The target was a BglG family transcription antiterminator from Lactobacillaceae.

Target sequence: MTIEKVINNNIVISRDEHQNELILMGRGLGFKAKRGAVIDMSKVEKIFRADSSEKLQQLSVLLNDITLEELEAASQILTQAKQILGECLSENELIALSDHIHNAIVRQNKGIALKNNLLWDIKRFYPQEFALGKLGLTLIAEKTGVKLDEDEAGFIALHLVEANMEKKVDDVDGMTRFIQEVIQILKYACRQEIDENSAYYYRFITHLKYLAQRVFKADLKDGQDEVMAKLVQKQYPTAYSHAKKVIDFIQQQYNCKLSADEYMYLTLHIEKLIRNTDHG

Starting minibinder sequence: GDDDDNIVTPLLMAKFEIAVNAFVDQFYQIEDSGVSDDDAERQIRGLMRVLNLKRPQLKAEDRERRRQ

Structure prediction before any mutation:
Amino acid sequence: MTIEKVINNNIVISRDEHQNELILMGRGLGFKAKRGAVIDMSKVEKIFRADSSEKLQQLSVLLNDITLEELEAASQILTQAKQILGECLSENELIALSDHIHNAIVRQNKGIALKNNLLWDIKRFYPQEFALGKLGLTLIAEKTGVKLDEDEAGFIALHLVEANMEKKVDDVDGMTRFIQEVIQILKYACRQEIDENSAYYYRFITHLKYLAQRVFKADLKDGQDEVMAKLVQKQYPTAYSHAKKVIDFIQQQYNCKLSADEYMYLTLHIEKLIRNTDHG
Amino acid sequence: GDDDDNIVTPLLMAKFEIAVNAFVDQFYQIEDSGVSDDDAERQIRGLMRVLNLKRPQLKAEDRERRRQ
Repeated sequence: MTIEKVINNNIVISRDEHQNELILMGRGLGFKAKRGAVIDMSKVEKIFRADSSEKLQQLSVLLNDITLEELEAASQILTQAKQILGECLSENELIALSDHIHNAIVRQNKGIALKNNLLWDIKRFYPQEFALGKLGLTLIAEKTGVKLDEDEAGFIALHLVEANMEKKVDDVDGMTRFIQEVIQILKYACRQEIDENSAYYYRFITHLKYLAQRVFKADLKDGQDEVMAKLVQKQYPTAYSHAKKVIDFIQQQYNCKLSADEYMYLTLHIEKLIRNTDHG
Repeated sequence: GDDDDNIVTPLLMAKFEIAVNAFVDQFYQIEDSGVSDDDAERQIRGLMRVLNLKRPQLKAEDRERRRQ
């Protein structure tokens, strides 16, 4: 196998004899390496097969900033999660967890604390995942030298809770139409310009991508807490009104039923978006 | 198993408000924290699951309190 692209000192892209694209990871694997060089397979510690060239491109961007130590910590956390929780976690989850760990370390090195307001509830409702989160802190400290606190064990636990919920969208054009339609309804409902260059807009678009996946896969869960959704409505009546128009459109257009959870989540995103558009 | 199963007392409503406010505060903290867009989505969705489990727990605790 030969190097097709160097991502960083520890990560390279190659192809096998069948033209399958591979991400190869190992300490020093990319150091002073060039396209066309023969890969030292004795240094290869992990191999990922990319599902498509588009997926490979996305992973390449994310992997550029992630260290080998962060990937090793994430890999060992997921190995333990497989043993304890019994379900196989996807390779996409390794990259996502590595990115999460990287961002947690960046915040820690800046002295920025991200508190976990629901930490006690996570311990209560997801004790196995929380135990894995605490093991994760130990593995992160061992591999990276960075000590993260118990709030991060809670966030790692949530990551594991979501890990088997991978949703694949096979209809990219359908997803694009879904997002465009929702944005049009929201712009009409808000009667104001939405700043499409803001970080809040990109967060909203990302949320819509995940919502589209749930709609297209018919994987819509029954979060039936109308009382708690009404509390959010009371706090954010304008954003809720906009969210309702968006949800009514989605339900009619895609012949589906969205839960109270989707109302709450959309309301909060819309509130963040409309509040910060005026502050530009 | 009683008609009491659907009662929302003033105390239960206050506990719901505390739980929702904790979730909303966490949403804003995550949104402002510099985490990636995909990571934010995953964390917030996990927190929604925790909130959904907390609701029936609070209802059950309130039902037990009223029966004392």

Binding was never measured, and every structure and outcome described here is a computational prediction.

The p.Glu41Asp mutant underperformed the starting design in silico. Glu41, in helix 3 of the binder, had formed hydrogen bonds with target His207 and Tyr265 and rested against Tyr210 and Tyr265. Aspartate keeps the negative charge but is one methylene shorter, so it may have been unable to reach those partners. The mutant could not be placed reliably on the target, which left that explanation untested. The starting design remained the template, the best design so far and the basis for the next mutant.

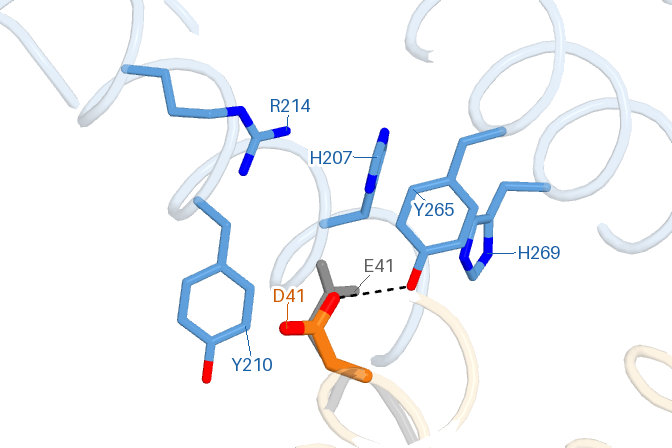
Binder p.Glu41Asp near target His207, Tyr210 and Tyr265, with the old side chain in gray, the new one in orange and target residues in blue. Only one of the repeated predictions is pictured each time, with dashes for its possible hydrogen bonds; only those that persist from model to model count as bonds in the text.

With p.Tyr28Asn, the binder outperformed the template in silico. Tyr28, in helix 2, had lain against target Lys272, whereas the smaller asparagine formed a hydrogen bond with it. An amide oxygen is a natural acceptor for a lysine amino group and may have suited this spot better than a bulky ring. Elsewhere, binder Phe27 gained contact with target Lys272 and binder Asp37 with target Tyr202, while binder Ser33 exchanged its contact with target Leu114 for a backbone hydrogen bond with Arg203. Binder Arg45 also lost contact with target Arg214, a residue of like charge. Any of these shifts could have contributed, and the mutant became the template.

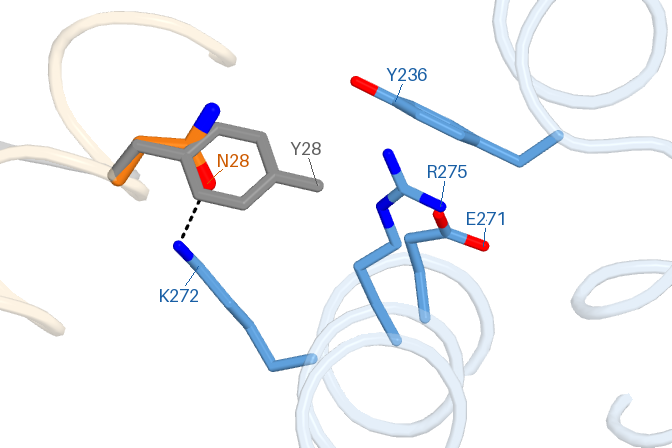
Binder p.Tyr28Asn with target Tyr236, Glu271, Lys272 and Arg275.

The p.Phe16Leu mutant performed on a par with the template. In helix 2, Phe16 had covered target Val227 and Met228, and leucine reached only Met228. A smaller hydrophobic side chain appeared sufficient on this nonpolar patch, but it offered no advantage, and Phe16 was kept.

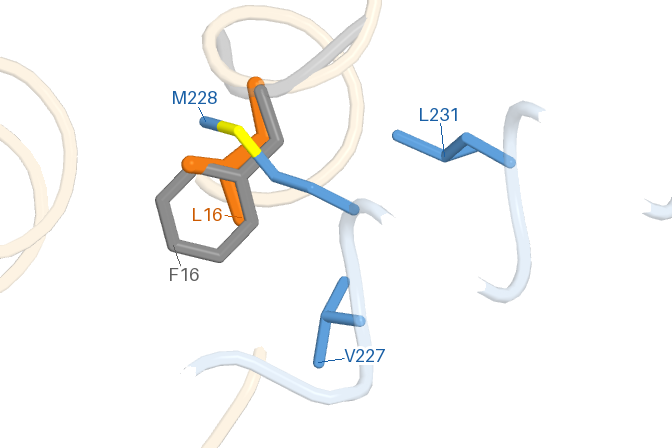
Binder p.Phe16Leu with target Val227, Met228 and Leu231.

Introducing p.Lys54Phe gave a binder that underperformed in silico. Lys54, in helix 3, had lain against target Asp121 and formed a salt bridge with it. Phenylalanine has no charge to offer a carboxylate, and it only grazed Asp121, Arg124 and Phe125. Farther away, the salt bridge from binder Lys59 to target Asp225 disappeared, as did the contact from binder Val20 to target Met228. New contacts joined binder Phe23 to target Leu118 and binder Arg45 to target Arg214. The lost charge pairs were a plausible cause of the decline, and the template was unchanged.

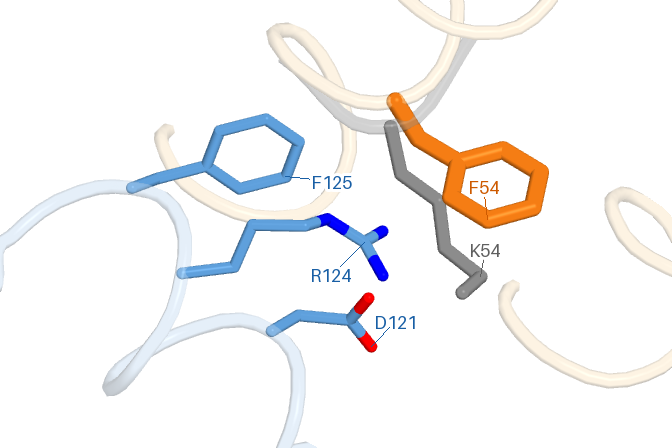
Binder p.Lys54Phe with target Asp121, Arg124 and Phe125.

The p.Glu61Val mutation made no appreciable difference in silico. Glu61, in helix 3, had formed a salt bridge with target Arg124, while valine made no lasting contact with the target. Exposed salt bridges often contribute little because water competes for both charges, which may have been the case here. Glu61 was retained.

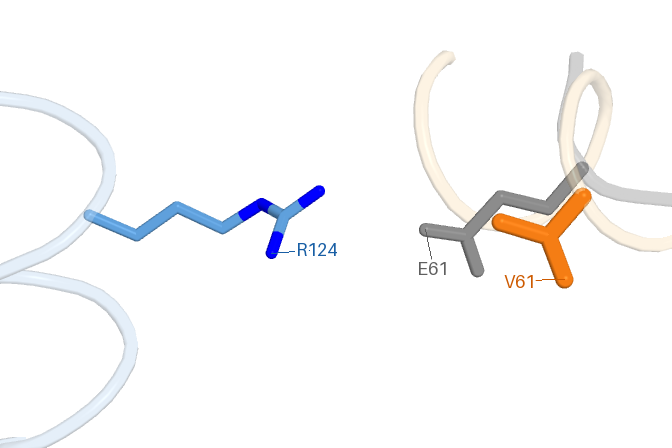
Binder p.Glu61Val with target Arg124.

The p.Glu41Lys mutant underperformed the template in silico. Reversing the charge removed the hydrogen bonds to target His207 and Tyr265, along with the close fit against those residues and Tyr210. The lysine instead formed a salt bridge with target Glu166 and touched Thr206. Binder Asp38 lost its hydrogen bond to target Tyr210 and binder Phe27 its contact with target Lys272, although binder Arg45 and Val50 gained contacts with target Tyr210 and Phe125, respectively. Together with the aspartate result, this suggested that position 41 needed both the reach and the hydrogen-bond-accepting carboxylate of glutamate, which stayed in place.

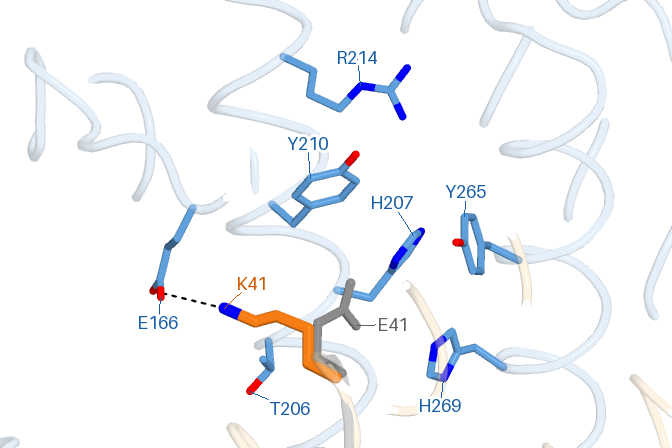
Binder p.Glu41Lys with target Glu166, Thr206, His207, Tyr210 and Tyr265.

For p.Leu53Phe, performance in silico was essentially unchanged. Leu53, in helix 3, had sat against target Phe125 and Tyr126, and phenylalanine met the same residues. Adding a ring beside these aromatic side chains brought no evident benefit, so the mutation was not carried forward.

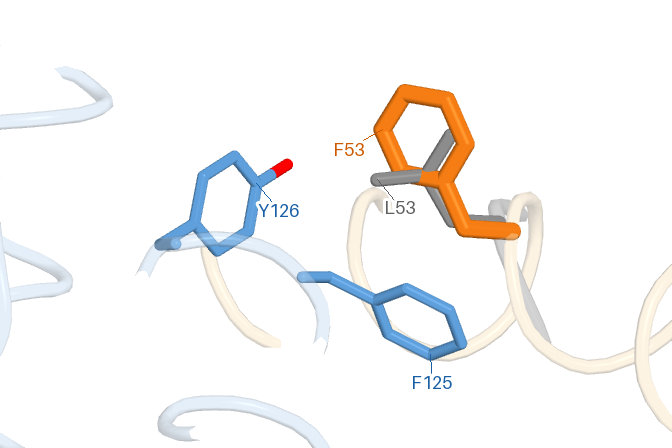
Binder p.Leu53Phe with target Phe125 and Tyr126.

The p.Arg42His mutant was level with the template in silico. Arg42, in helix 3, had only skimmed target Glu93, Ala96, His159, Glu162 and Tyr210. The shorter, largely neutral histidine settled against Glu162 and Tyr210. Its firmer contact did not improve the outcome, suggesting that little depended on this side chain, and Arg42 was kept.

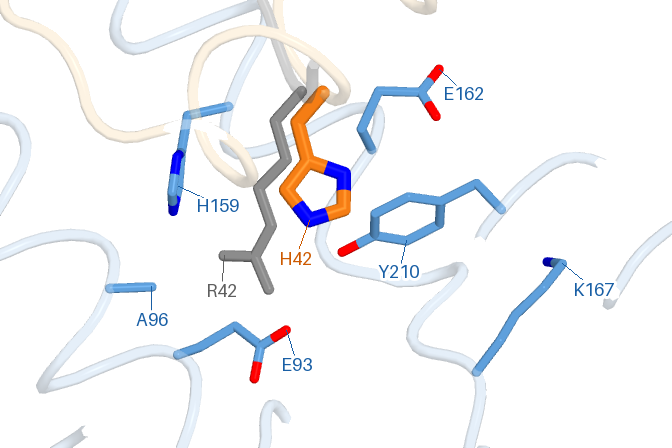
Binder p.Arg42His with target Glu93, Ala96, His159, Glu162 and Tyr210.

In silico, p.Leu53Ala outperformed the template. Alanine kept the contact that leucine had made with target Phe125 but gave up Tyr126. Elsewhere, binder Gln29, Arg42 and Arg49 gained contacts with target Lys115, Ala96 and Val161, respectively, and binder Arg55 lost a salt bridge with target Asp261. The local contacts did not explain the gain. Since leucine and phenylalanine had performed alike, bulk seemed unnecessary here, and alanine may have helped by favoring the helix or letting it settle differently. This mutant became the template, carrying Asn28 and Ala53.

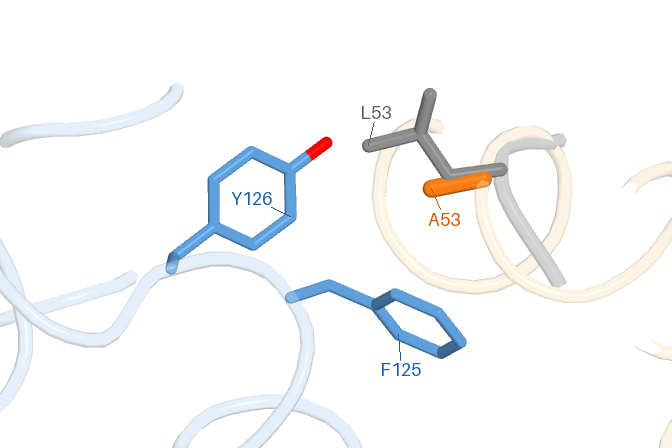
Binder p.Leu53Ala with target Phe125 and Tyr126.

The p.Asp25Glu mutant neither outperformed nor underperformed the template in silico. At this helix 2 position, both acidic side chains merely brushed target Asn117, so the extra methylene found no new partner. Binder Arg42 gained contact with target Glu162 and binder Gln29 lost contact with target Lys115, with no clear net effect. Asp25 was retained.

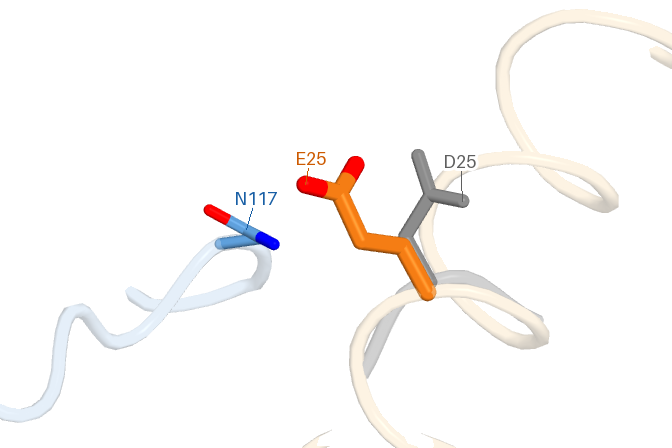
Binder p.Asp25Glu with target Asn117.

With p.Asn28Val, the binder underperformed in silico. In this template Asn28 made only marginal contact with target Lys272, and the same was true of valine, so the contacts did not account for the decline. Valine is nonpolar and branched close to the backbone, which can be unfavorable in a helix. Asparagine had now fared better than both tyrosine and valine, consistent with a preference for a small polar residue beside the lysine, and it was kept.

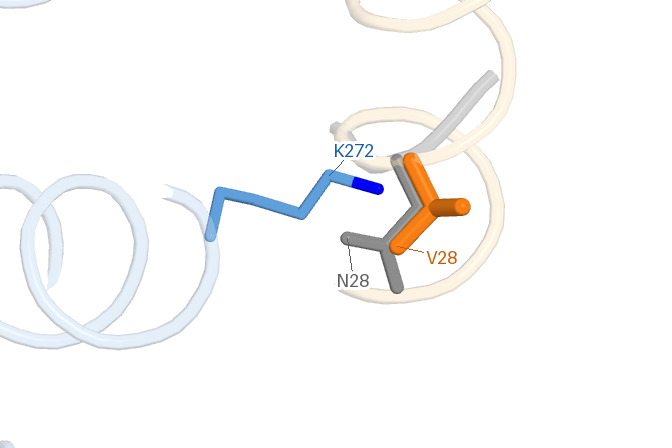
Binder p.Asn28Val with target Lys272.

The p.Glu31Met mutant outperformed the template in silico by a wide margin. Glu31, in helix 2, had engaged target Arg203 through a salt bridge, close side-chain contact and a backbone hydrogen bond. Methionine gave up the salt bridge but preserved the rest, and it also nestled against target Tyr200, His269 and Lys272. Its flexible, nonpolar chain probably suited a site lined by rings and by the aliphatic stems of arginine and lysine, without the cost of stripping water from a carboxylate. The gain came despite lost contacts from binder Gln29 to target Lys115 and from binder Arg42 to target His159. Met31 joined Asn28 and Ala53 in the template.

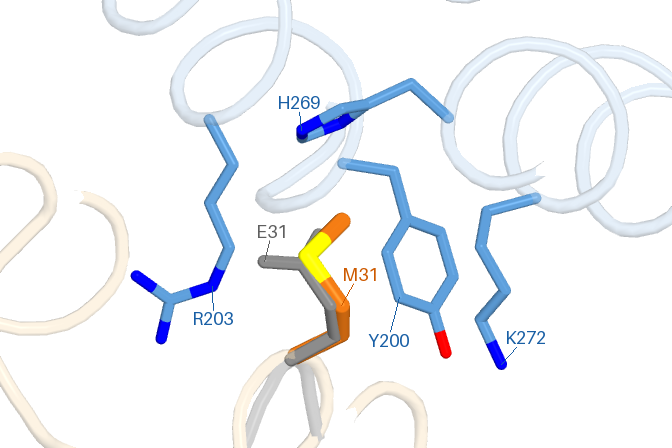
Binder p.Glu31Met with target Tyr200, Arg203, His269 and Lys272.

Performance in silico held steady with p.Arg55Ala. Arg55, in helix 3, had lain against target Asp225 and Met228, and alanine still reached both, while binder Gln26 gained contact with target Asn117. The part of the residue nearest the backbone therefore seemed to supply the contact, with little help from the charged tip. The template kept Arg55.

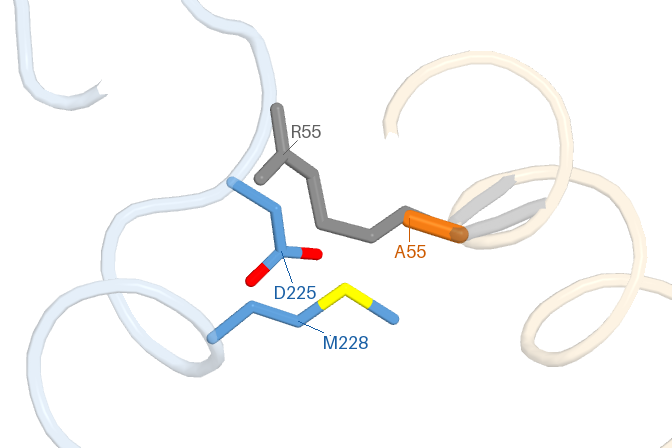
Binder p.Arg55Ala with target Asp225 and Met228, the old binder superposed on the new pose.

Tested on the Met31 template, p.Asp25Glu gave a comparable result to that template in silico. Asp25 had no persistent contact with the target, and glutamate only just reached target Asn117. The position again appeared peripheral, and the mutation was not adopted.

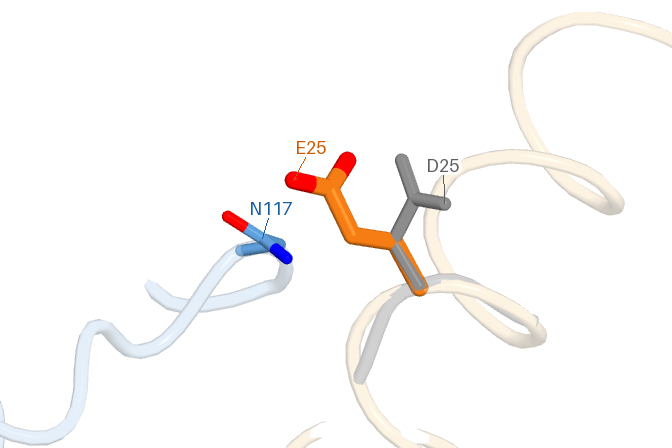
Binder p.Asp25Glu with target Asn117, the old binder superposed on the new pose.

The p.Pro56Lys mutant roughly matched the template in silico. Pro56, in helix 3, had made no stable contact with the target, and lysine made only glancing contact with Gln224 in a target loop. Replacing proline can relieve strain in a helix, but no such benefit was apparent, and Pro56 remained.

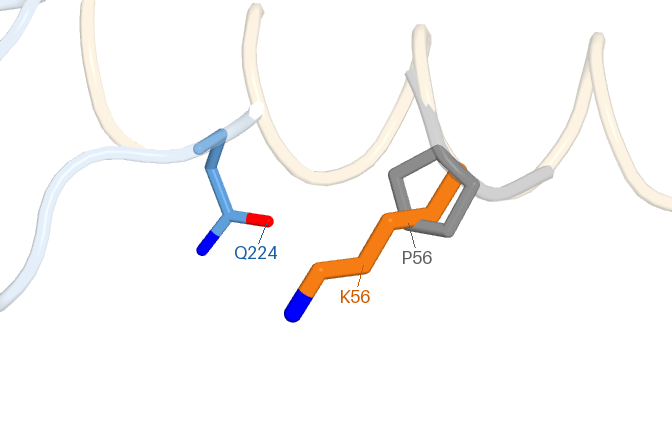
Binder p.Pro56Lys with target Gln224, the old binder superposed on the new pose.

The best design was p.Tyr28Asn+p.Glu31Met+p.Leu53Ala, which far outperformed the starting design in silico and had a confidently predicted interface.

Final sequence: GDDDDNIVTPLLMAKFEIAVNAFVDQFNQIMDSGVSDDDAERQIRGLMRVLNAKRPQLKAEDRERRRQ

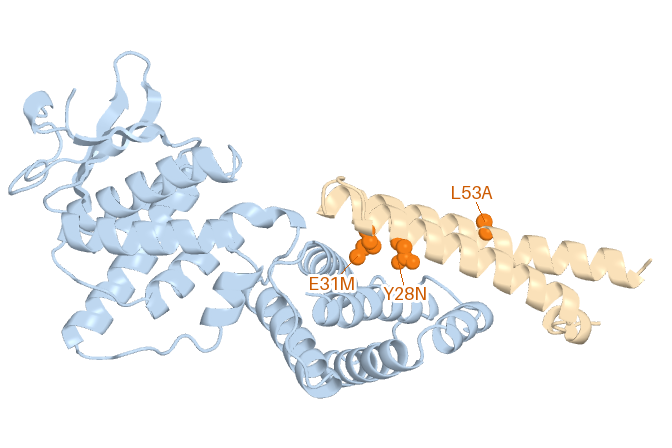
The final complex, with the target in pale blue, the binder in pale orange and the side chains that differ from the start as orange spheres.

Overall, the predictions favored a largely hydrophobic face on binder helix 2. Met13, Phe16, Val20, Phe23, Val24 and Phe27 covered a surface that included target Val227, Met228, Leu231, Met264 and Leu268, with Ile44, Met48 and Leu51 extending the nonpolar contact from helix 3. Of these, only position 16 was varied, and it tolerated leucine. The largest gain came from a flexible nonpolar side chain at binder position 31, among target Tyr200, Arg203, His269 and Lys272.

Among polar contacts, the predictions favored glutamate at binder position 41, hydrogen-bonded to target His207 and lying against Tyr210. Untested but present in the final model were backbone hydrogen bonds from the binder loop at Ser33, Val35 and Ser36 to target Arg203, and salt bridges from binder Asp32, Asp37 and Lys59 to target Lys272, Arg203 and Asp225, respectively. Small polar Asn28 and compact Ala53 were also preferred, although neither made a firm target contact in the final model. The substitutions tried at binder positions 25, 42, 55, 56 and 61 mattered little. The predictions argued against shortening Glu41 or reversing its charge, placing tyrosine or valine at position 28, and replacing Lys54 with phenylalanine.